Scientist: The target is a cell wall hydrolase from Bacillaceae: MEYDLLARLVVSESRGEPYSGKVAVANVVLKRVESNEFPNTIREVIYQPGQFQVVSNGLIDRRKPSEKSKTAVTEALNTDNGDALYFYNPEIATNRWLDQLTTVEVIGDHTFKK

The starting binder is this minibinder: DEEAQFLARLEEGEENGYSIGTFDLAYLIARAKDPKRRRVYIDIFFEVAEAMGISPEEARRELERRLRRILQ

The predicted pose of the binder on its target:
Amino acid sequence: MEYDLLARLVVSESRGEPYSGKVAVANVVLKRVESNEFPNTIREVIYQPGQFQVVSNGLIDRRKPSEKSKTAVTEALNTDNGDALYFYNPEIATNRWLDQLTTVEVIGDHTFKK
Amino acid sequence: DEEAQFLARLEEGEENGYSIGTFDLAYLIARAKDPKRRRVYIDIFFEVAEAMGISPEEARRELERRLRRILQ
């Protein structure tokens, strides 16, 4: 299910992050769906190989969505939350190609890029 | 009447685990400008309906009814 799966991604990728960061993570997935450079369904975007560690290690399948993650998904569905197509934690990232992209915003530990 | 009962069942299902209502989804579907985003909203509408035990045929008819009202 698309809504439930996106909420599972949000809780898995944004544990301990501010609420606005949870909304921003959900927004990245939705913007990818709209982009010609990514798959065009939520499921395909989330399961795209190499995109989310919580997918490759199976955590997303074991995690239940939290109420805050569901609310963040609903907010992202209802509002335009910017153009970011990527996010990462620059303090721990080993892949530096995201550094060269335009920063949309920084929220908590995440830097959002387009 | 059957429409009122159908709507009450949809609202009850929304309390069962989804933070977004089918009424909001119909509005989002109607105003979506990007067809890929519209598909997302449509898929979620049917996800909510399925969670409430509403058949796809009943969900489709209700969506069409709501869209006619919003687009008028």

Colleague: All structures and binding changes here come from computer modelling of the interface, not from measurement.

Scientist: The first variant combines R37E and E47D. Binder Arg37 rests against target Leu30 and salt-bridges target Glu34, with target Lys31 nearby. Binder Glu47 touches target Met1 and Tyr3 and hydrogen-bonds to the backbone of target residues 2 to 4. Would this be a step backward?

Colleague: Yes, predicted binding worsens sharply, and no reliable complex emerges. Glutamate would probably repel target Glu34, while the shorter aspartate may fall short of that backbone. Either could be responsible.

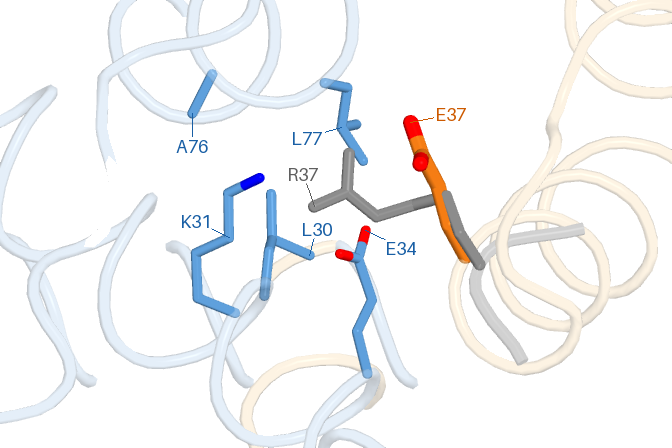
R37E near target Leu30, Lys31 and Glu34, with the old side chain gray, the new one orange and target residues blue. Each close-up shows one of several predicted models, with close polar atoms joined by dashes; some don't hold up in repeat predictions, and the text doesn't count them.

Scientist: Next are I20F and L28I. Binder Ile20, in a loop, leans on target Tyr3 and Thr74, and Leu28, in the second helix, meets target Asn78. Should this bind worse than the incumbent?

Colleague: Yes, it is expected to be far worse, with no dependable binding position. Both swaps stay hydrophobic, so shape may matter: phenylalanine is bulkier, and isoleucine branches closer to the backbone.

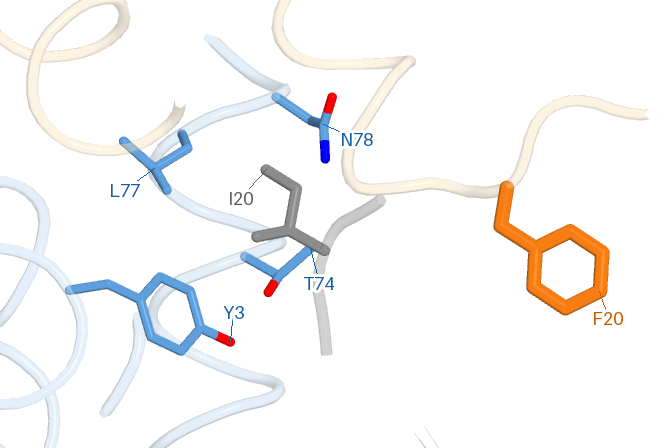
I20F beside target Tyr3, Thr74 and Leu77.

Scientist: Take K36Y with I44F, both in the third helix. Binder Lys36 lies along target Val33, Glu34 and Asn40, hydrogen-bonding to target Asn36 and the Glu34 backbone. Binder Ile44 touches target Tyr3 and Leu77. Is complex formation favoured or disfavoured?

Colleague: Strongly disfavoured in the prediction, which leaves the placement uncertain. Rigid rings may fit poorly where a flexible amine and a compact hydrocarbon sat.

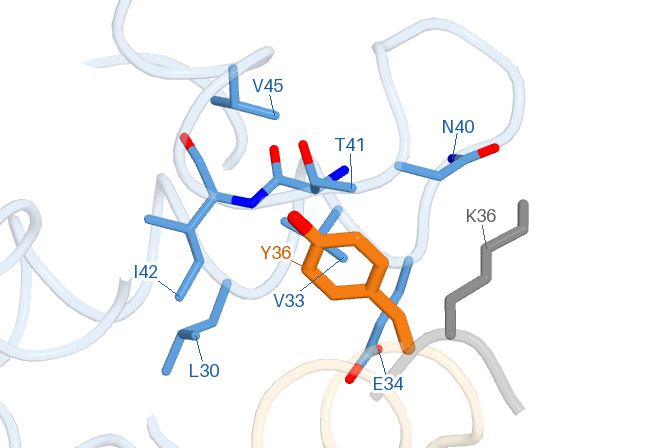
K36Y near target Val33, Glu34 and Asn40.

Scientist: I20K and R37M replace the binder's isoleucine against target Tyr3 and Thr74 and its arginine paired with target Glu34. Is this variant going to bind worse?

Colleague: Yes, much worse by prediction, without a trustworthy pose. Lysine brings charge to a packing position, and methionine cannot form a salt bridge. Both are plausible costs.

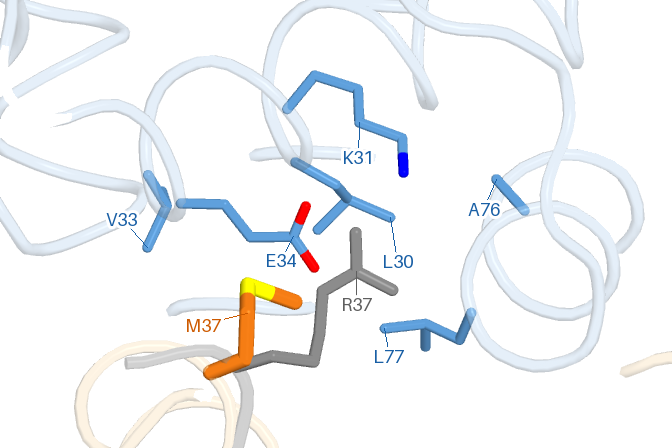
R37M near target Leu30, Lys31 and Glu34.

Scientist: Binder Tyr18 sits against target Tyr3, which binder Ile44 also touches along with target Leu77. Would Y18H with I44A set the binder back?

Colleague: Yes, modelled binding falls a long way, and the docking becomes unclear. Both replacements are smaller, so I suspect they leave too little nonpolar surface against target Tyr3.

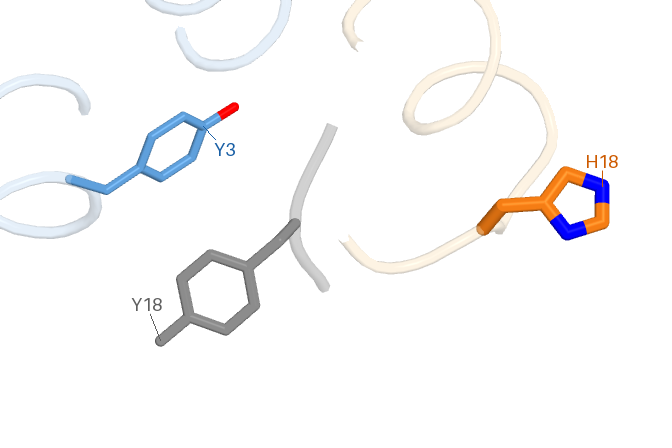
Y18H beside target Tyr3.

Scientist: Now Y41L and I44W. Binder Tyr41 touches target Leu77 and hydrogen-bonds to its backbone, while Ile44 meets target Leu77 and Tyr3. For deciding what to keep, should this be weaker than the incumbent?

Colleague: Yes, it is predicted to be far weaker, with no convincing arrangement. Leucine lacks the hydroxyl for that bond, and tryptophan may crowd the space isoleucine filled.

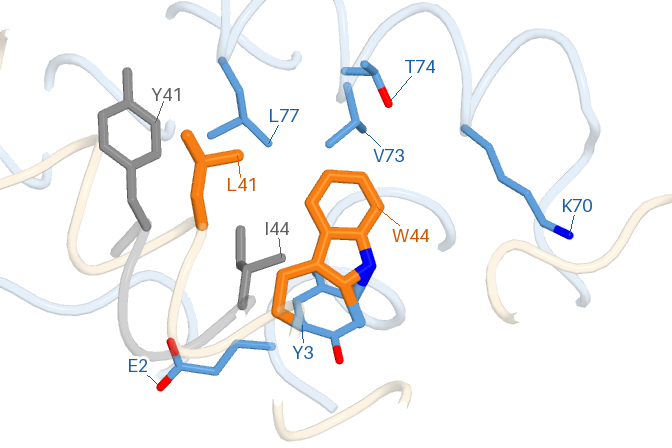
I44W and Y41L near target Tyr3, Thr74 and Leu77.

Scientist: Binder Ser19 uses its backbone to hydrogen-bond with target Tyr3 and Thr74. Does S19P favour the complex when combined with I44A, which trims the side chain facing target Tyr3 and Leu77?

Colleague: No, the model heavily disfavours it and settles on no clear pose. Proline has no backbone NH and restricts the loop, which could disrupt those bonds. But I44A appears in another badly ranked variant, so proline need not be the cause.

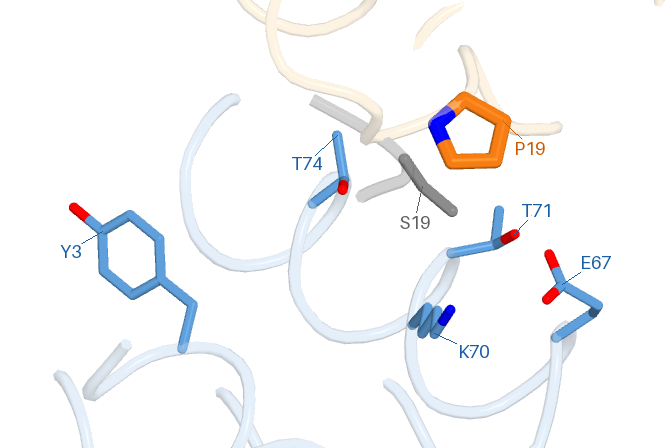
S19P near target Tyr3, Lys70 and Thr74.

Scientist: Binder Asp34 touches target Glu34, acid against acid, and binder Tyr41 bonds to the backbone of target Leu77. Will D34V with Y41W bind worse?

Colleague: Yes, the computed loss is large, and the binder cannot be placed reliably. Removing a like charge ought to help, but valine may suit that polar spot poorly, or tryptophan may fail to reproduce tyrosine's bond.

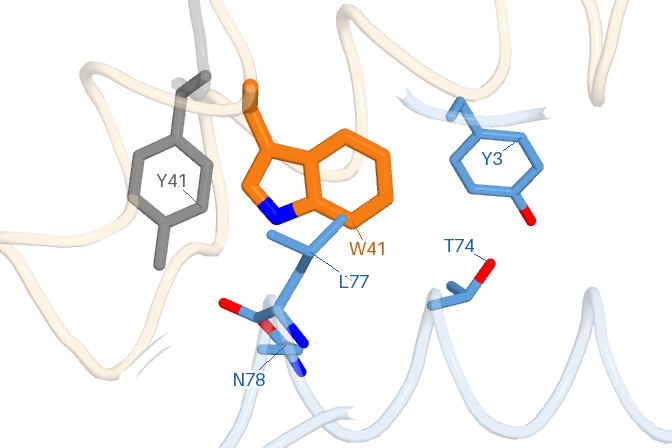
Y41W near target Thr74, Leu77 and Asn78.

Scientist: Here I20F changes the contact with target Tyr3 and Thr74, and K36L replaces the lysine bonded to target Glu34 and Asn36. Is that a step backward?

Colleague: Yes, a big one in the prediction, with no credible complex. Leucine's side chain cannot make lysine's hydrogen bonds, though the phenylalanine is again a suspect.

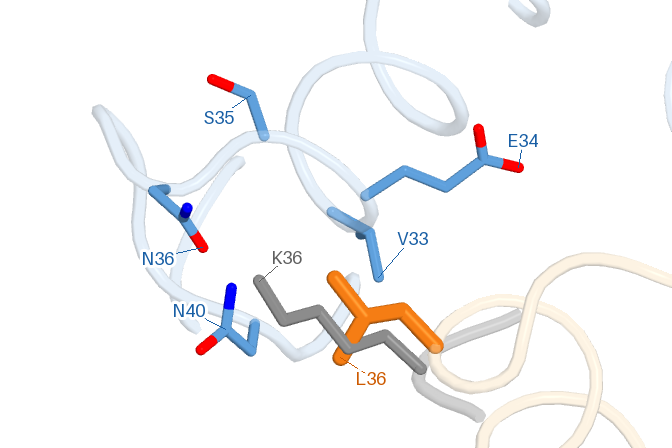
K36L near target Val33, Glu34 and Asn36.

Scientist: Consider S19Y and D34N. Binder Ser19 holds target Tyr3 and Thr74 through its backbone, and binder Asp34 faces the negative target Glu34. Should this bind worse than the incumbent?

Colleague: No, it is predicted to bind better and becomes the incumbent. Binder Tyr19 keeps the backbone bonds, lies across target Glu67, Lys70 and Thr71, and hydrogen-bonds to Glu67. Binder Asn34 still touches target Glu34, without the like charge. Added surface and reduced repulsion could each help, even though binder Asp43 now comes near target Glu2, another acid.

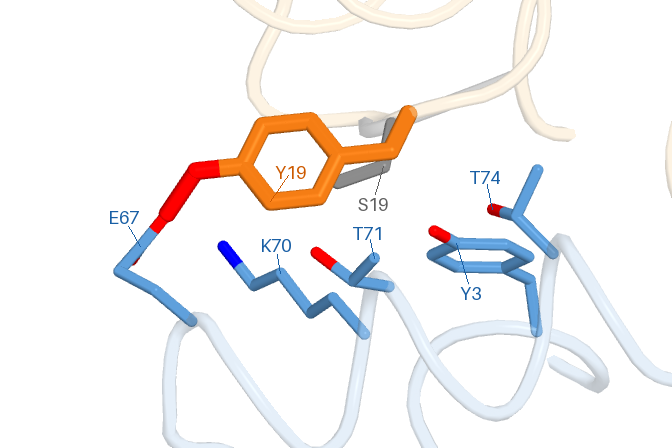
S19Y beside target Glu67, Lys70 and Thr71.

Scientist: On that design come D1N and G21S. Neither binder Asp1 nor Gly21 has a steady target contact. Is complex formation favoured or disfavoured?

Colleague: Favoured, the model says, so both swaps carry forward too. Neither new residue makes steady contact, so direct interactions don't explain it. The loop does rearrange: the backbone bonds to target Tyr3 and Thr74 pass from binder Tyr19 to Tyr18, Tyr19 gains contact with Thr74, and binder Ile20 leaves Tyr3. Serine may steer the neighbouring loop, but that is a guess.

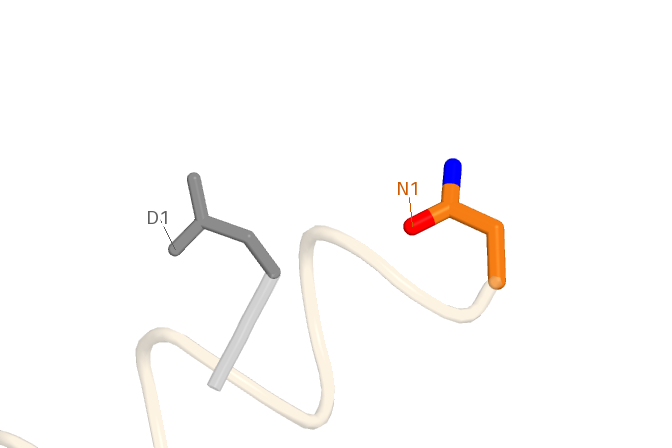
D1N, with no target residue close enough to be drawn.

Scientist: Binder Arg37 now salt-bridges target Asp80 as well as Glu34, and binder Glu47 still bonds to the backbone at the target's amino terminus. Is R37H with E47F going to bind worse?

Colleague: Yes, far worse is the expectation, and the pose is unresolved. Histidine is shorter and mostly neutral, probably a poor partner for two acids, and phenylalanine cannot replace glutamate's hydrogen bonds.

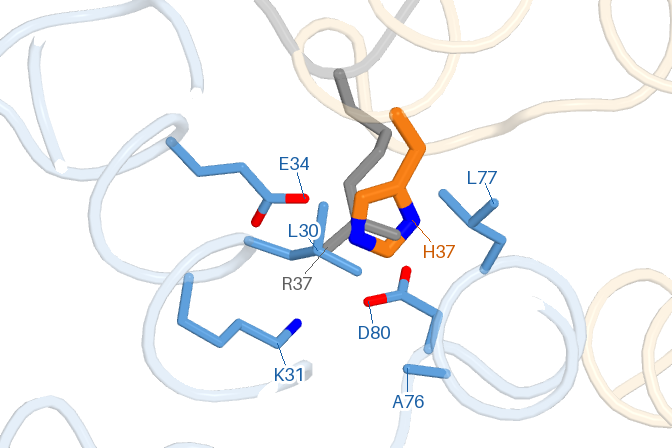
R37H near target Leu30, Glu34 and Asp80.

Scientist: Binder Tyr19 covers target Glu67, Lys70, Thr71 and Thr74 and bonds to Glu67, while binder Asp43 only grazes target Glu2. Would Y19M with D43M be a step backward?

Colleague: No, in the prediction it is more like standing still, and the incumbent stays. Binder Met19 packs only against target Lys70 and takes the backbone bonds back from Tyr18. Binder Met43 meets target Glu2 and Thr41. Binder Ile20, Val40 and Glu47 also gain contact with target Tyr3, Val33 and Glu2, respectively. These gains may offset the lost ring.

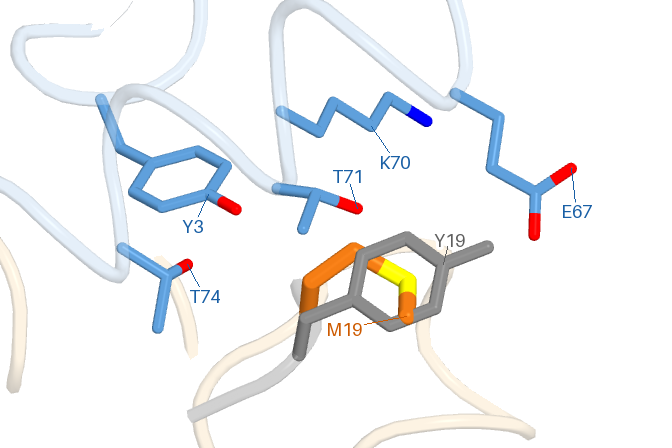
Y19M beside target Glu67, Lys70 and Thr74.

Scientist: R37S and E47M replace the arginine bridging target Glu34 and Asp80 and the glutamate bonded to target residues 2 to 4. Should we expect weaker binding than the incumbent's?

Colleague: Yes, predicted binding is much weaker, with no well-defined complex. Serine lacks arginine's reach and charge. Methionine roughly matches glutamate's length, but presumably cannot stand in for its carboxylate.

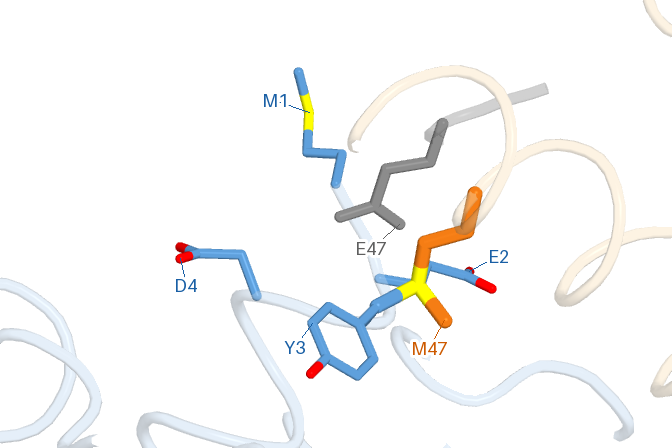
E47M near target Met1, Glu2, Tyr3 and Asp4.

Scientist: What about R37K and E47K, at those same contacts with the two target acids and the amino-terminal backbone? Favoured or disfavoured?

Colleague: Greatly disfavoured in the model, again without a secure placement. Lysine keeps the charge at binder position 37, though it may not span both acids. At 47, it puts a hydrogen-bond donor where backbone NH groups probably need an acceptor. That alone might suffice, so lysine at 37 remains an open question.

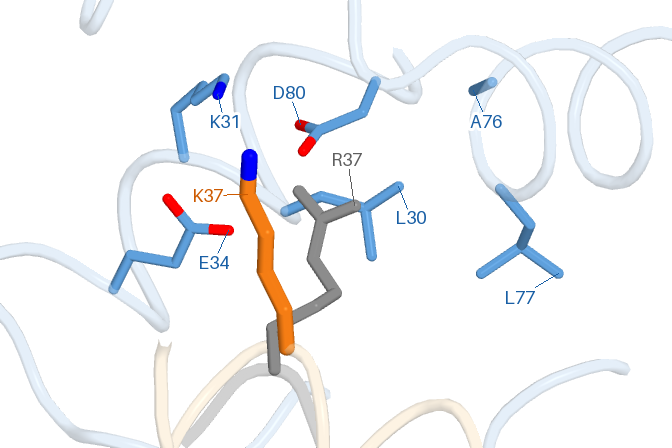
R37K near target Leu30, Glu34 and Asp80.

Scientist: Binder Tyr18 rests on target Tyr3 and makes backbone bonds to it and target Thr74, which binder Ile20 also touches. Is Y18K with I20M going to bind worse?

Colleague: Yes, it is predicted to be worse, though it still has a defined interface. Binder Lys18 only brushes target Lys70, while Met20 reaches target Tyr3, Thr74 and Leu77. Binder Leu28 picks up target Asn78, and Asp43 nears target Glu2. Binder Gly17 loses its backbone bond to target Lys70, and Tyr19 loses target Glu67. The loop's lost contacts seem to outweigh methionine's extra packing.

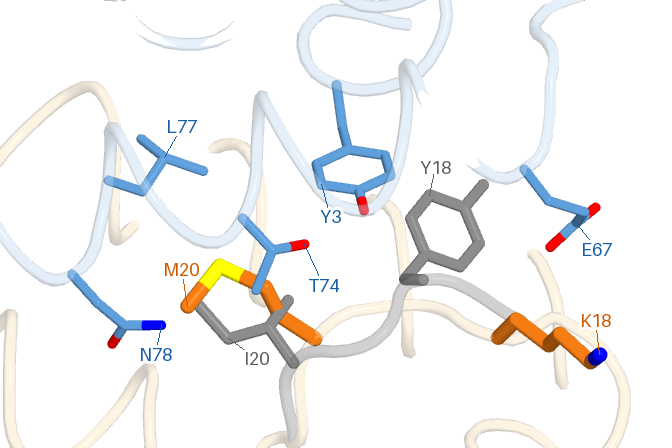
I20M and Y18K near target Tyr3, Glu67, Thr74 and Leu77.

Scientist: Which design comes out best overall?

Colleague: The one carrying D1N, S19Y, G21S and D34N. It is predicted to bind far better than the start, with a confidently modelled interface: NEEAQFLARLEEGEENGYYISTFDLAYLIARAKNPKRRRVYIDIFFEVAEAMGISPEEARRELERRLRRILQ

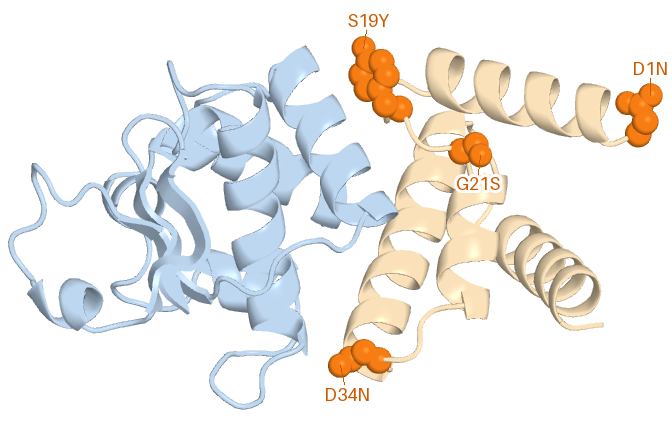
The final complex, with the target pale blue, the binder pale orange and the changed side chains as orange spheres.

Scientist: So what does this target want from a binder?

Colleague: The predictions favour a loop and a helix working together. In the binder's loop, they favour backbone bonds from Gly17 to target Lys70 and from Tyr18 to target Tyr3 and Thr74, with isoleucine at 20. Tyrosine at 19 covers the target helix around Glu67 and Lys70, although methionine does about as well when paired with D43M. Neutral, polar Asn34 appears to suit target Glu34.

On the binder's third helix, they favour long positive side chains: Lys36 bonding to target Asn36, and Arg37 bridging target Glu34 and Asp80. Compact, hydrophobic Val40 sits on target Ile42, and Ile44 on target Tyr3 and Leu77. Tyr41 supplies a hydroxyl to the backbone of target Leu77, and Glu47 a carboxylate to the target's amino-terminal backbone.

They argue against removing those polar anchors, enlarging or shrinking Ile44, replacing the ring at 18, or placing acids near target Glu34. Every swap came with a partner, so each preference for a single position is an inference.